# Sequence changes in a minibinder against major royal jelly protein

The target is major royal jelly protein.

Target sequence: MTTFIKNIFVSLLLVTFLNSCKENTSATIPLENSQPADSLSQPVTQVASFTGQQVTGVTVSDDGRIFVNFPRWRKGVENSVIEIKADQSLKSYPNDSWNAWEIGQPTQQDQFVGVQSVIAFENELYIIDTRSVLFQEVLDAPRIYVFDLETDNLKKTYTLGTSSYFPDSYINDLRVDPIKNLIYLTDSGHAGLIVLDRETGASRRILNEHQSTKAEQSYLTFDNQKWKGTIHSDGIALDAINNRLYYHALTAYSLYSISTDDLLTKSEKAIEQSVVYEGKTAAPDGMILDSNGNLYFADLENNKIQYRKPDGTIHTLVEGDQVSWADTFSIYNNELYYTNSRINEATGDISDMTFTLNKTPLPGN

Starting binder sequence: SEPIEIVEEMIELVLKLLRQTKDGEVRKQLGQYLERLRKIRRKMRKNADNEEVLEELLDEGFDVMIEVAQMLEEHS

This is the structural model for those sequences.
């Protein structure tokens, strides 16, 4: 078939569907959960390690490029973002200049200050700069840098408007919705979510100080020792096909979701009334959905990585010494990549501590 | 390359269809077709210098779009 005929076919497909589309109401039937929670230990492969540099986030692009980030929770962070090359060399991303800012300097618009997360989506890399260092208030407006993965050039910057963040905000994670052309963000410092129009950059804060975005307690427990922390909405995962956004406060045991319909225009009351309690979980950090609807998250207190199947049953994927605060996840080539940020253990001088990026096969293989 | 760009257009068309339909079964199937097209695009990127492989993958992309059209007719 010639390219000309193929282009005509694609165009005709669009016109035909536009005239026949109509809205239908779908019912979601809760699954009966009778499955016992079980899993087989999966092999774990270490992808990289970092001594004296605390990694939190990881993302793997569609082409297999690996990016990790290091927040400025202390002085001496060498790079905010690096790429792990195929030959295992580490390269400052996108370059040294972007990573050269030091605590105490005036902030610059196009220079990383406090990077919490990296998210590859399609041919773009989204980098959350919290503008918060040393666990303190933001130095200026939080922002998301968007880099083009073909050129590694800055494509766009989303700077949050003053109505979308607070001095104590910590913009933690995001998911891109290509269907609605939106970005959803979590604020783990000041409880809430943010909805951002991907085209215009306009943003709206939702579920502000709502029960579903707030921490349930001011500590976690590791080996019978309390780790003090109050960390609000953190993990986020998007089912763009089914219009569901899953989110979770970190120091909490409750998974929630909302419909993504009309989030820029609905009343706050309507949004709050649409919150669904999805069930009890362990306390997690980041979350990710796979293409089968499995939701992956940590059990931080017990050094596990778990997944929740579409029927609501929870299973252990990995546990033990190779999991130590599994912070962020990425999926590539049927493998789950995760970082060990060791947050409960990083309470002082970290110069001799090793932090890791690991991977393990997805379940059902 | 031109074959990769054509598959990108197919992906954008399926995303547009997803934005415009509320039918849960139609959306589920469009999501499956979208994943098939993304897999084709990934293979094209890995074979960007192999013209014969790119043309075969482009033909696979058009086969997906034929299935999309058939599915939409069945639900119209």
């Amino acid at each position: 078939m010639t390219t000309f005929i193929k282009n005509i076919f694609v165009s005709l497909l669009l016109v035909t569907f536009l005239n026949s589309c109509k809205e239908n109401t779908s019912a979601t039937i809760p699954l009966e959960n009778s499955q016992p929670a079980d899993s087989l230990s999966q092999p774990v492969t270490q992808v990289a390690s970092f001594t004296g540099q605390q990694v939190t986030g990881v993302t793997v692009s569609d082409d297999g490029r690996i990016f990790v980030n290091f927040p400025r929770w202390r002085k001496g962070v060498e790079n905010s973002v690096i790429e792990i090359k195929a030959d295992q060399s580490l390269k400052s991303y996108p370059n040294d200049s972007w990573n050269a800012w030091e605590i105490g300097q005036p902030t610059q618009q196009d220079q990383f200050v406090g990077v919490q997360s990296v998210i590859a989506f399609e041919n773009e890399l989204y980098i959350i700069d919290t503008r918060s260092v040393l666990f303190q208030e933001v130095l200026d407006a939080p922002r998301i840098y968007v880099f083009d993965l073909e050129t590694d050039n800055l494509k766009k910057t989303y700077t949050l408007g003053t109505s979308s963040y607070f001095p104590d905000s910590y913009i933690n994670d995001l998911r891109v919705d290509p269907i609605k052309n939106l970005i959803y963000l979590t604020d783990s410092g000041h409880a809430g979510l943010i909805v951002l129009d991907r085209e215009t950059g306009a943003s709206r804060r939702i579920l502000n100080e709502h029960q579903s975005t707030k921490a349930e307690q001011s500590y976690l427990t590791f080996d019978n020792q309390k780790w003090k922390g109050t960390i609000h909405s953190d993990g986020i995962a998007l089912d763009a096909i089914n219009n569901r956004l899953y989110y979770h406060a970190l120091t909490a045991y409750s998974l929630y979701s909302i419909s993504t319909d009309d989030l820029l225009t609905k009343s706050e009351k309507a949004i709050e009334q649409s919150v669904v309690y999805e069930g009890k979980t362990a306390a997690p950090d980041g979350m990710i959905l796979d293409s089968n609807g499995n939701l992956y998250f940590a059990d931080l207190e017990n050094n596990k990585i778990q997944y929740r199947k579409p029927d609501g049953t929870i299973h252990t994927l990995v546990e033990g010494d190779q999991v130590s605060w599994a912070d962020t996840f990425s999926i590539y080539n049927n493998e789950l990549y995760y970082t060990n940020s060791r947050i409960n253990e990083a309470t002082g001088d970290i110069s001799d501590m090793t932090f890791t990026l690991n991977k393990t096969p997805l379940p059902g293989n | 390359s031109e074959p990769i760009e054509i598959v990108e257009e197919m992906i954008e068309l399926v995303l547009k269809l997803l934005r415009q339909t509320k039918d849960g079964e139609v959306r589920k199937q469009l999501g499956q077709y979208l994943e098939r097209l993304r897999k084709i695009r990934r293979k094209m990127r890995k074979n960007a210098d192999n013209e014969e492989v790119l043309e075969e993958l482009l033909d696979e992309g058009f086969d997906v779009m034929i299935e999309v059209a058939q599915m939409l007719e069945e639900h119209s």

All structures and effects on binding described here are computational predictions, not measurements.

## Trial 1: Glu2Asp and Arg41Tyr

With Glu2Asp and Arg41Tyr, the binder ranks worse than the starting design, which remains the baseline. Binder Arg41, in helix 2, forms salt bridges with target Asp62 and Glu122, whereas Glu2 in helix 1 only grazes target Thr3. The variant has no reliable placement. Losing the positive charge is the likelier cause, although neither change is isolated.

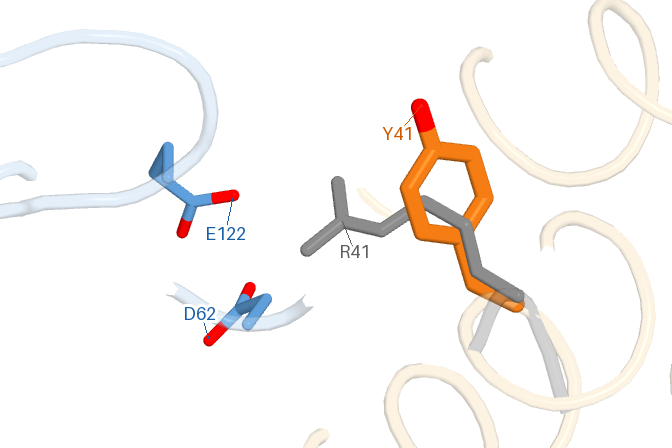
Arg41Tyr overlaid on the baseline pose, with the old side chain gray, the new one orange, and target Asp62 and Glu122 blue. The close-ups each come from a single predicted structure, whose polar contacts are dashed; the discussion ignores those that don't recur across predictions.

## Trial 2: Leu15Glu and Arg19Lys

Together, Leu15Glu and Arg19Lys are predicted to be strongly deleterious. In baseline helix 1, Leu15 rests against target Pro178, while Arg19 hydrogen-bonds to that proline's backbone and lies against target Ile179. No dependable complex emerges for the variant. A carboxylate probably suits this nonpolar patch poorly, and lysine may not reproduce arginine's hydrogen bonding.

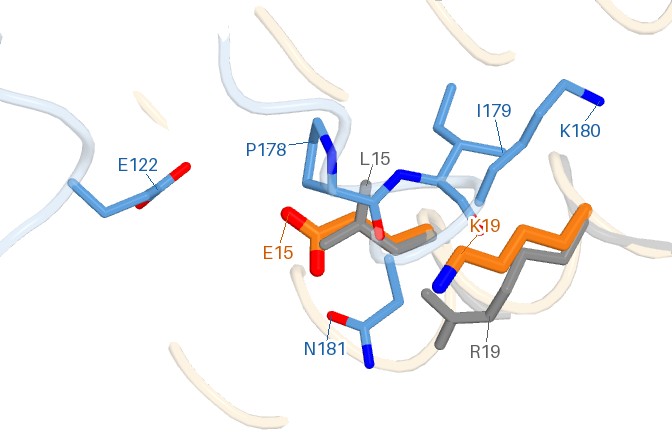
Leu15Glu and Arg19Lys overlaid on the baseline pose, near target Glu122, Pro178 and Ile179.

## Trial 3: Arg27Asn and Met65Ile

The Arg27Asn and Met65Ile variant ranks far worse. From binder helix 2, Arg27 hydrogen-bonds to target Asn243 and the backbone of Ala240 and Ile241, and also packs against Ile241. Binder Met65, in helix 3, merely brushes target Leu13. The variant's position is uncertain, but asparagine is plausibly too short to maintain the arginine's network.

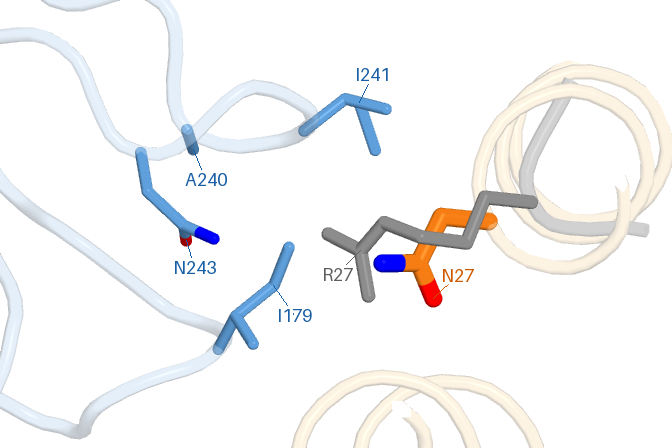
Arg27Asn with target Ile179, Ala240, Ile241 and Asn243.

## Trial 4: Leu18Phe and Arg41Lys

Combining Leu18Phe with Arg41Lys is expected to reduce affinity sharply. Binder Leu18, in helix 1, nestles against target Ile179 and Ile241, and the variant cannot be placed with confidence. Both changes preserve chemical class, so shape may matter: the ring could crowd the isoleucines, or lysine could pair less well with target Asp62 and Glu122.

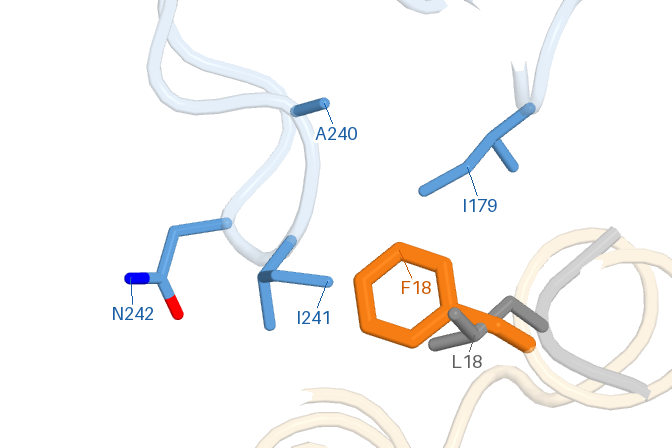
Leu18Phe overlaid on the baseline pose, beside target Ile179 and Ile241.

## Trial 5: Phe62Tyr

Phe62Tyr is predicted to be neutral and is not kept. In binder helix 3, phenylalanine contacts target Lys6 and Val10, whereas the more polar tyrosine retains only Lys6. The salt bridge from binder Arg41 to target Glu122 also disappears, suggesting that neither lost contact is essential here.

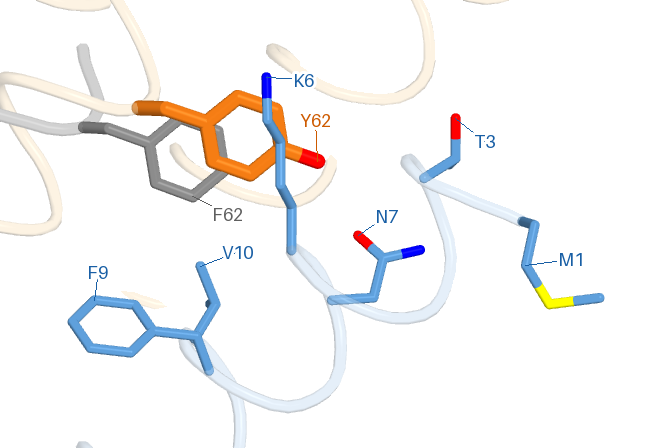
Phe62Tyr with target Lys6, Phe9 and Val10.

## Trial 6: Glu55Asp

Glu55Asp leaves the ranking about the same, and the baseline stands. Neither acid at this helix 3 position makes a lasting target contact. Elsewhere, binder Leu13 and Gln20 lose their packing against target Val10 and Leu18, respectively, which hints that these contacts with the target's N-terminal stretch contribute little.

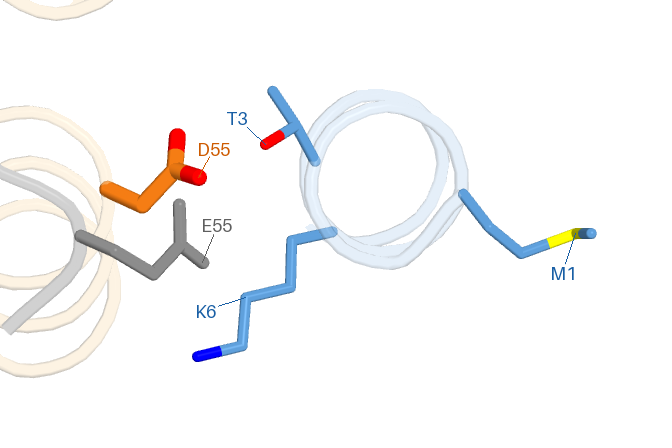
Glu55Asp with target Met1, Thr3 and Lys6.

## Trial 7: Leu18Val

With Leu18Val alone, the design is predicted to bind far more weakly. The baseline leucine reaches target Ile179 and Ile241, but the variant adopts no well-defined pose. Valine is also hydrophobic, so its shorter reach or poorer fit to a helix probably accounts for the loss.

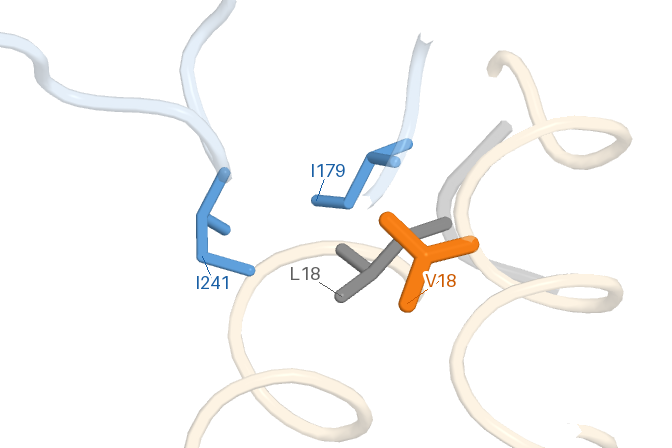
Leu18Val with target Ile179 and Ile241.

## Trial 8: Ile4Arg

Ile4Arg is computed to be strongly favorable and becomes part of the baseline. The isoleucine in binder helix 1 has no persistent partner, whereas arginine forms a salt bridge with target Glu150. The binder shifts, and its Ile6 and Leu13 release target Thr3 and Val10, while its Arg19 loses the hydrogen bond to target Pro178. The new charge pair appears to outweigh these losses, perhaps by anchoring the start of the helix.

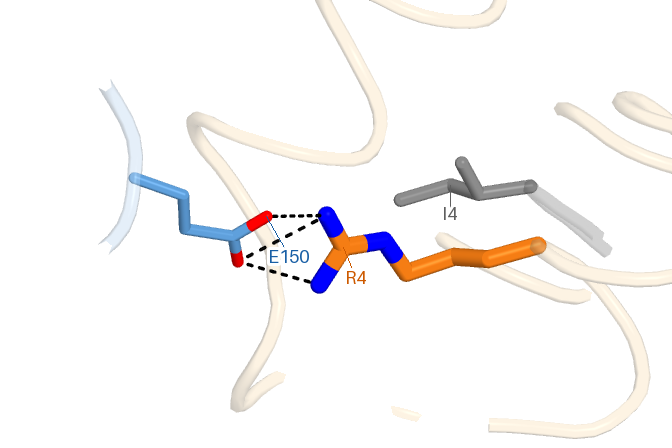
Ile4Arg with target Glu150.

## Trial 9: Leu15Tyr

Leu15Tyr ranks about level with the new baseline and is not adopted. Binder Leu15 now touches target Pro178 and Ile179. In a shifted pose, tyrosine keeps both contacts and adds a hydrogen bond to target Glu122. That bond may only repay the cost of removing water from the polar groups.

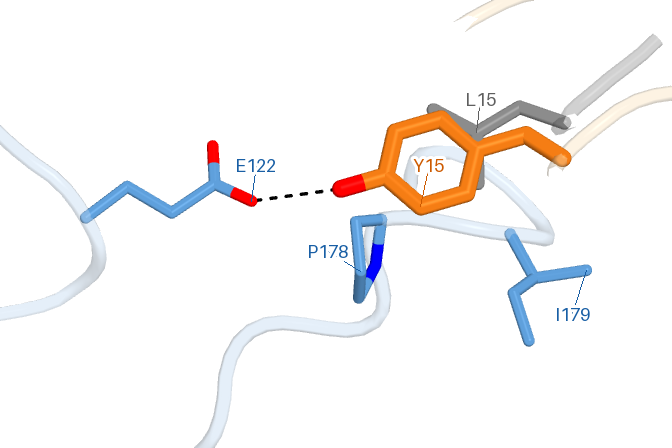
Leu15Tyr with target Glu122, Pro178 and Ile179.

## Trial 10: Leu34Phe

Leu34Phe is computed to be unfavorable. The leucine in binder helix 2 makes no sustained target contact, and phenylalanine only skims target Glu122 and Pro178 as the pose moves. The larger ring may disturb the seating of the helices without adding useful packing.

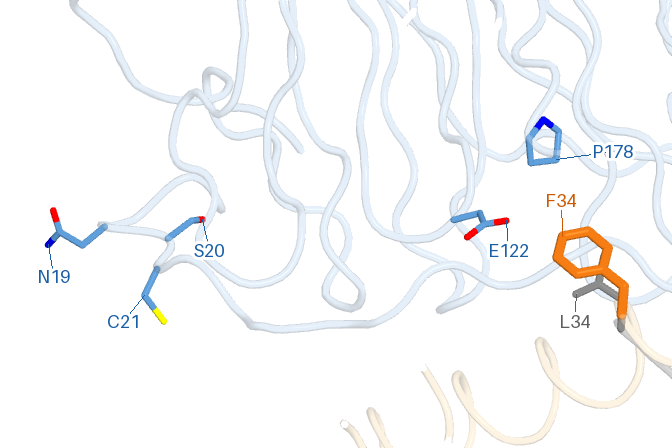
Leu34Phe with target Cys21, Glu122 and Pro178.

## Trial 11: Tyr33Gln and Glu35Tyr

Pairing Tyr33Gln with Glu35Tyr is predicted to be highly deleterious. Neither helix 2 position engages the target consistently, before or after. The pose changes, and binder Arg45 gains a hydrogen bond to target Asn123. The contacts do not explain this result.

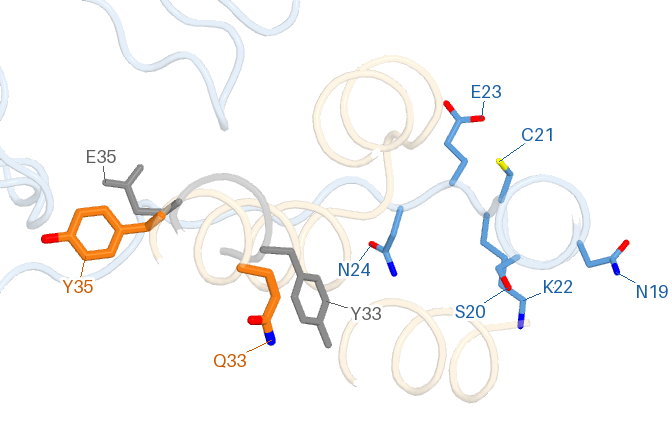
Tyr33Gln and Glu35Tyr with target Asn19 through Asn24.

## Trial 12: Ile6Leu and Arg42Val

Ile6Leu with Arg42Val is expected to enhance affinity, and both are carried forward. Binder position 6, in helix 1, has no stable target contact with either residue. In helix 2, Arg42 lies against target Asp62, while valine contacts both Asp62 and Asp63.

As the binder resettles, its Arg19 regains the hydrogen bond to the backbone of target Pro178, and its Arg41 packs against target Glu122. Binder Arg45 exchanges packing for a hydrogen bond with target Asn123, and binder Leu15 loses target Ile179. The compact valine may let helix 2 seat better, but neither change can be credited alone.

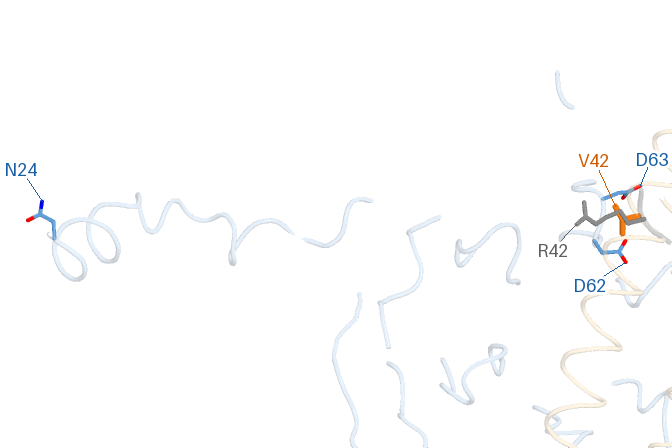
Arg42Val with target Asn24, Asp62 and Asp63.

## Trial 13: Leu15Tyr and Thr21Ile

The predicted effect of Leu15Tyr with Thr21Ile is neutral, so neither is retained. Tyrosine keeps target Pro178, adds Ile179 and again hydrogen-bonds to Glu122. Unlike threonine, Ile21 in the binder's loop lightly touches target Cys21. In the altered pose, binder Arg45 gains packing with target Asn123, while binder Arg38 loses packing with Glu122, so gains and losses may cancel.

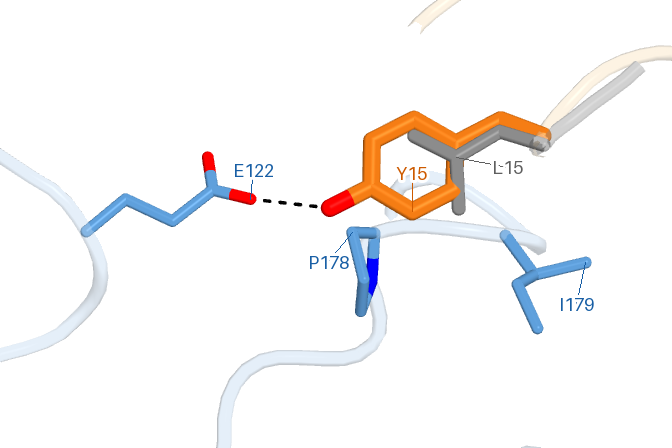
Leu15Tyr near target Glu122, Pro178 and Ile179, with the baseline binder overlaid on the new pose.

## Trial 14: Arg27Gly

Arg27Gly ranks far worse. Glycine gives up the hydrogen bonds to target Ala240, Ile241 and Asn243, leaving only a glancing contact with Ile241. The binder moves, and its Arg41 no longer packs against target Glu122. As with asparagine, the side chain needed to reach this site is missing, which is the likely cause. Glycine may also loosen the helix.

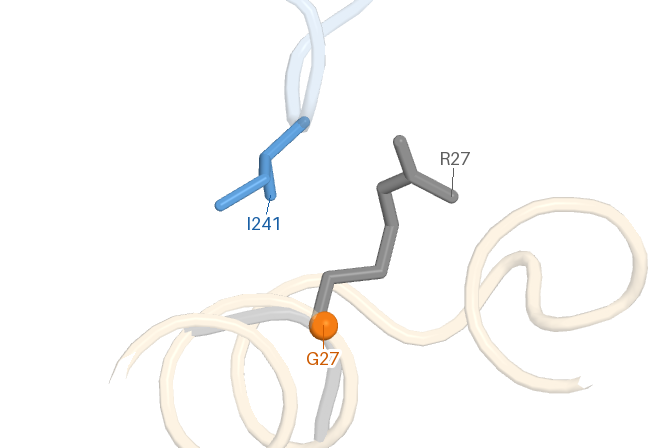
Arg27Gly near target Ile241, with the baseline binder overlaid on the new pose.

## Trial 15: Pro3Glu and Leu15Tyr

Pro3Glu plus Leu15Tyr is computed to make little difference, and the baseline is unchanged. Binder position 3, in helix 1, finds no steady partner in either form. Tyrosine keeps target Pro178 and hydrogen-bonds to Glu122, against which binder Arg38 again loses packing. In the shifted pose, binder Leu13, Phe62 and Ala69 meet target Leu18, Val10 and Phe17, respectively, with no evident net benefit.

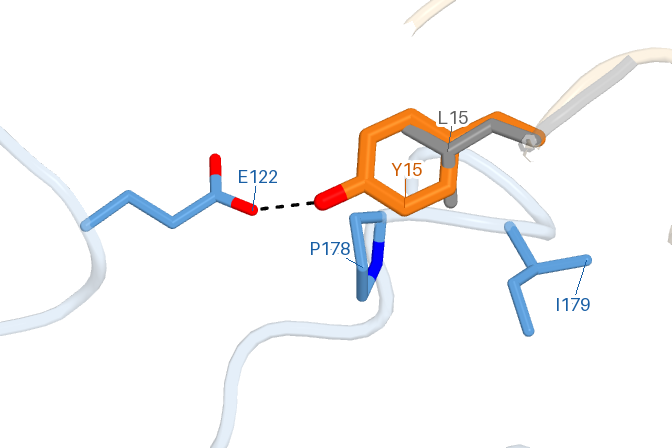
Leu15Tyr beside target Glu122, Pro178 and Ile179, with the baseline binder superimposed on the new pose.

## Trial 16: Leu18Glu and Arg38Lys

A binder carrying Leu18Glu and Arg38Lys is predicted to bind much more weakly. In baseline helix 2, Arg38 both packs against target Glu122 and forms a salt bridge with it. The variant yields no trustworthy pose. A charge facing target Ile179 and Ile241 is probably costly, consistent with the other changes at binder position 18, although lysine may contribute.

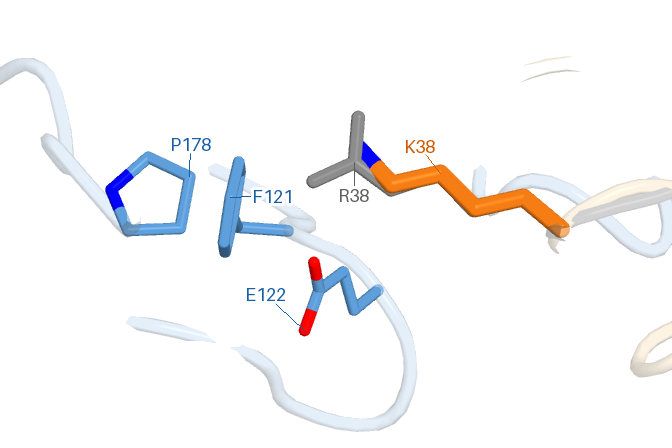
Arg38Lys overlaid on the baseline pose, near target Phe121, Glu122 and Pro178.

## Final design: Ile4Arg, Ile6Leu and Arg42Val

The best design comes from trial 12. It ranks far better than the start, and its interface is predicted with confidence.

Final binder sequence: SEPRELVEEMIELVLKLLRQTKDGEVRKQLGQYLERLRKIRVKMRKNADNEEVLEELLDEGFDVMIEVAQMLEEHS

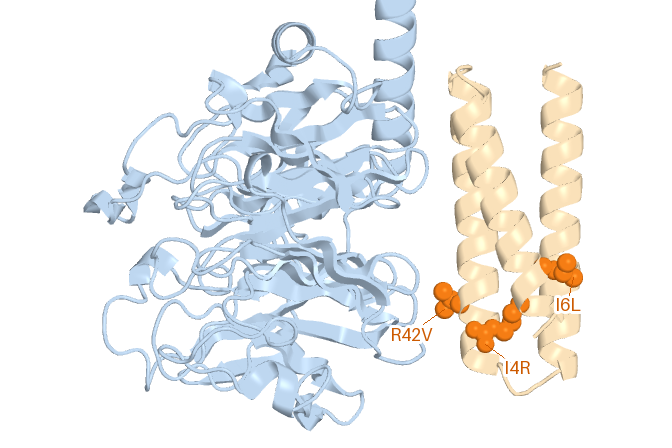
The final complex, with the target pale blue, the binder pale orange and the side chains from Ile4Arg, Ile6Leu and Arg42Val as orange spheres.

## What the target wants from a binder

The predictions favor a small, closely fitted hydrophobic patch. Binder Leu18 sits against target Ile179 and Ile241, and every variant replacing it ranks far worse, although only valine is tested alone. Binder position 15, against target Pro178, accepts leucine or tyrosine.

Around this patch, the predictions favor arginines, which combine reach, charge and hydrogen-bond donors. Binder Arg27 engages target Asn243 and the backbone of Ala240 and Ile241, and binder Arg19 engages the backbone of target Pro178 and Ile179. Salt bridges join binder Arg4 to target Glu150, binder Arg38 and Arg41 to target Glu122, and binder Arg45 to target Asp63. Not every position near an acid needs a charge, since binder Val42, introduced with Leu6, is favored beside target Asp62 and Asp63.

The predictions argue against shortening binder Leu18 or Arg27 and against phenylalanine at position 34. Paired changes also caution against acids facing the hydrophobic patch, replacing interface arginines with lysine, and combining Tyr33Gln with Glu35Tyr. Extra packing against the target's N-terminal stretch brings no clear predicted gain.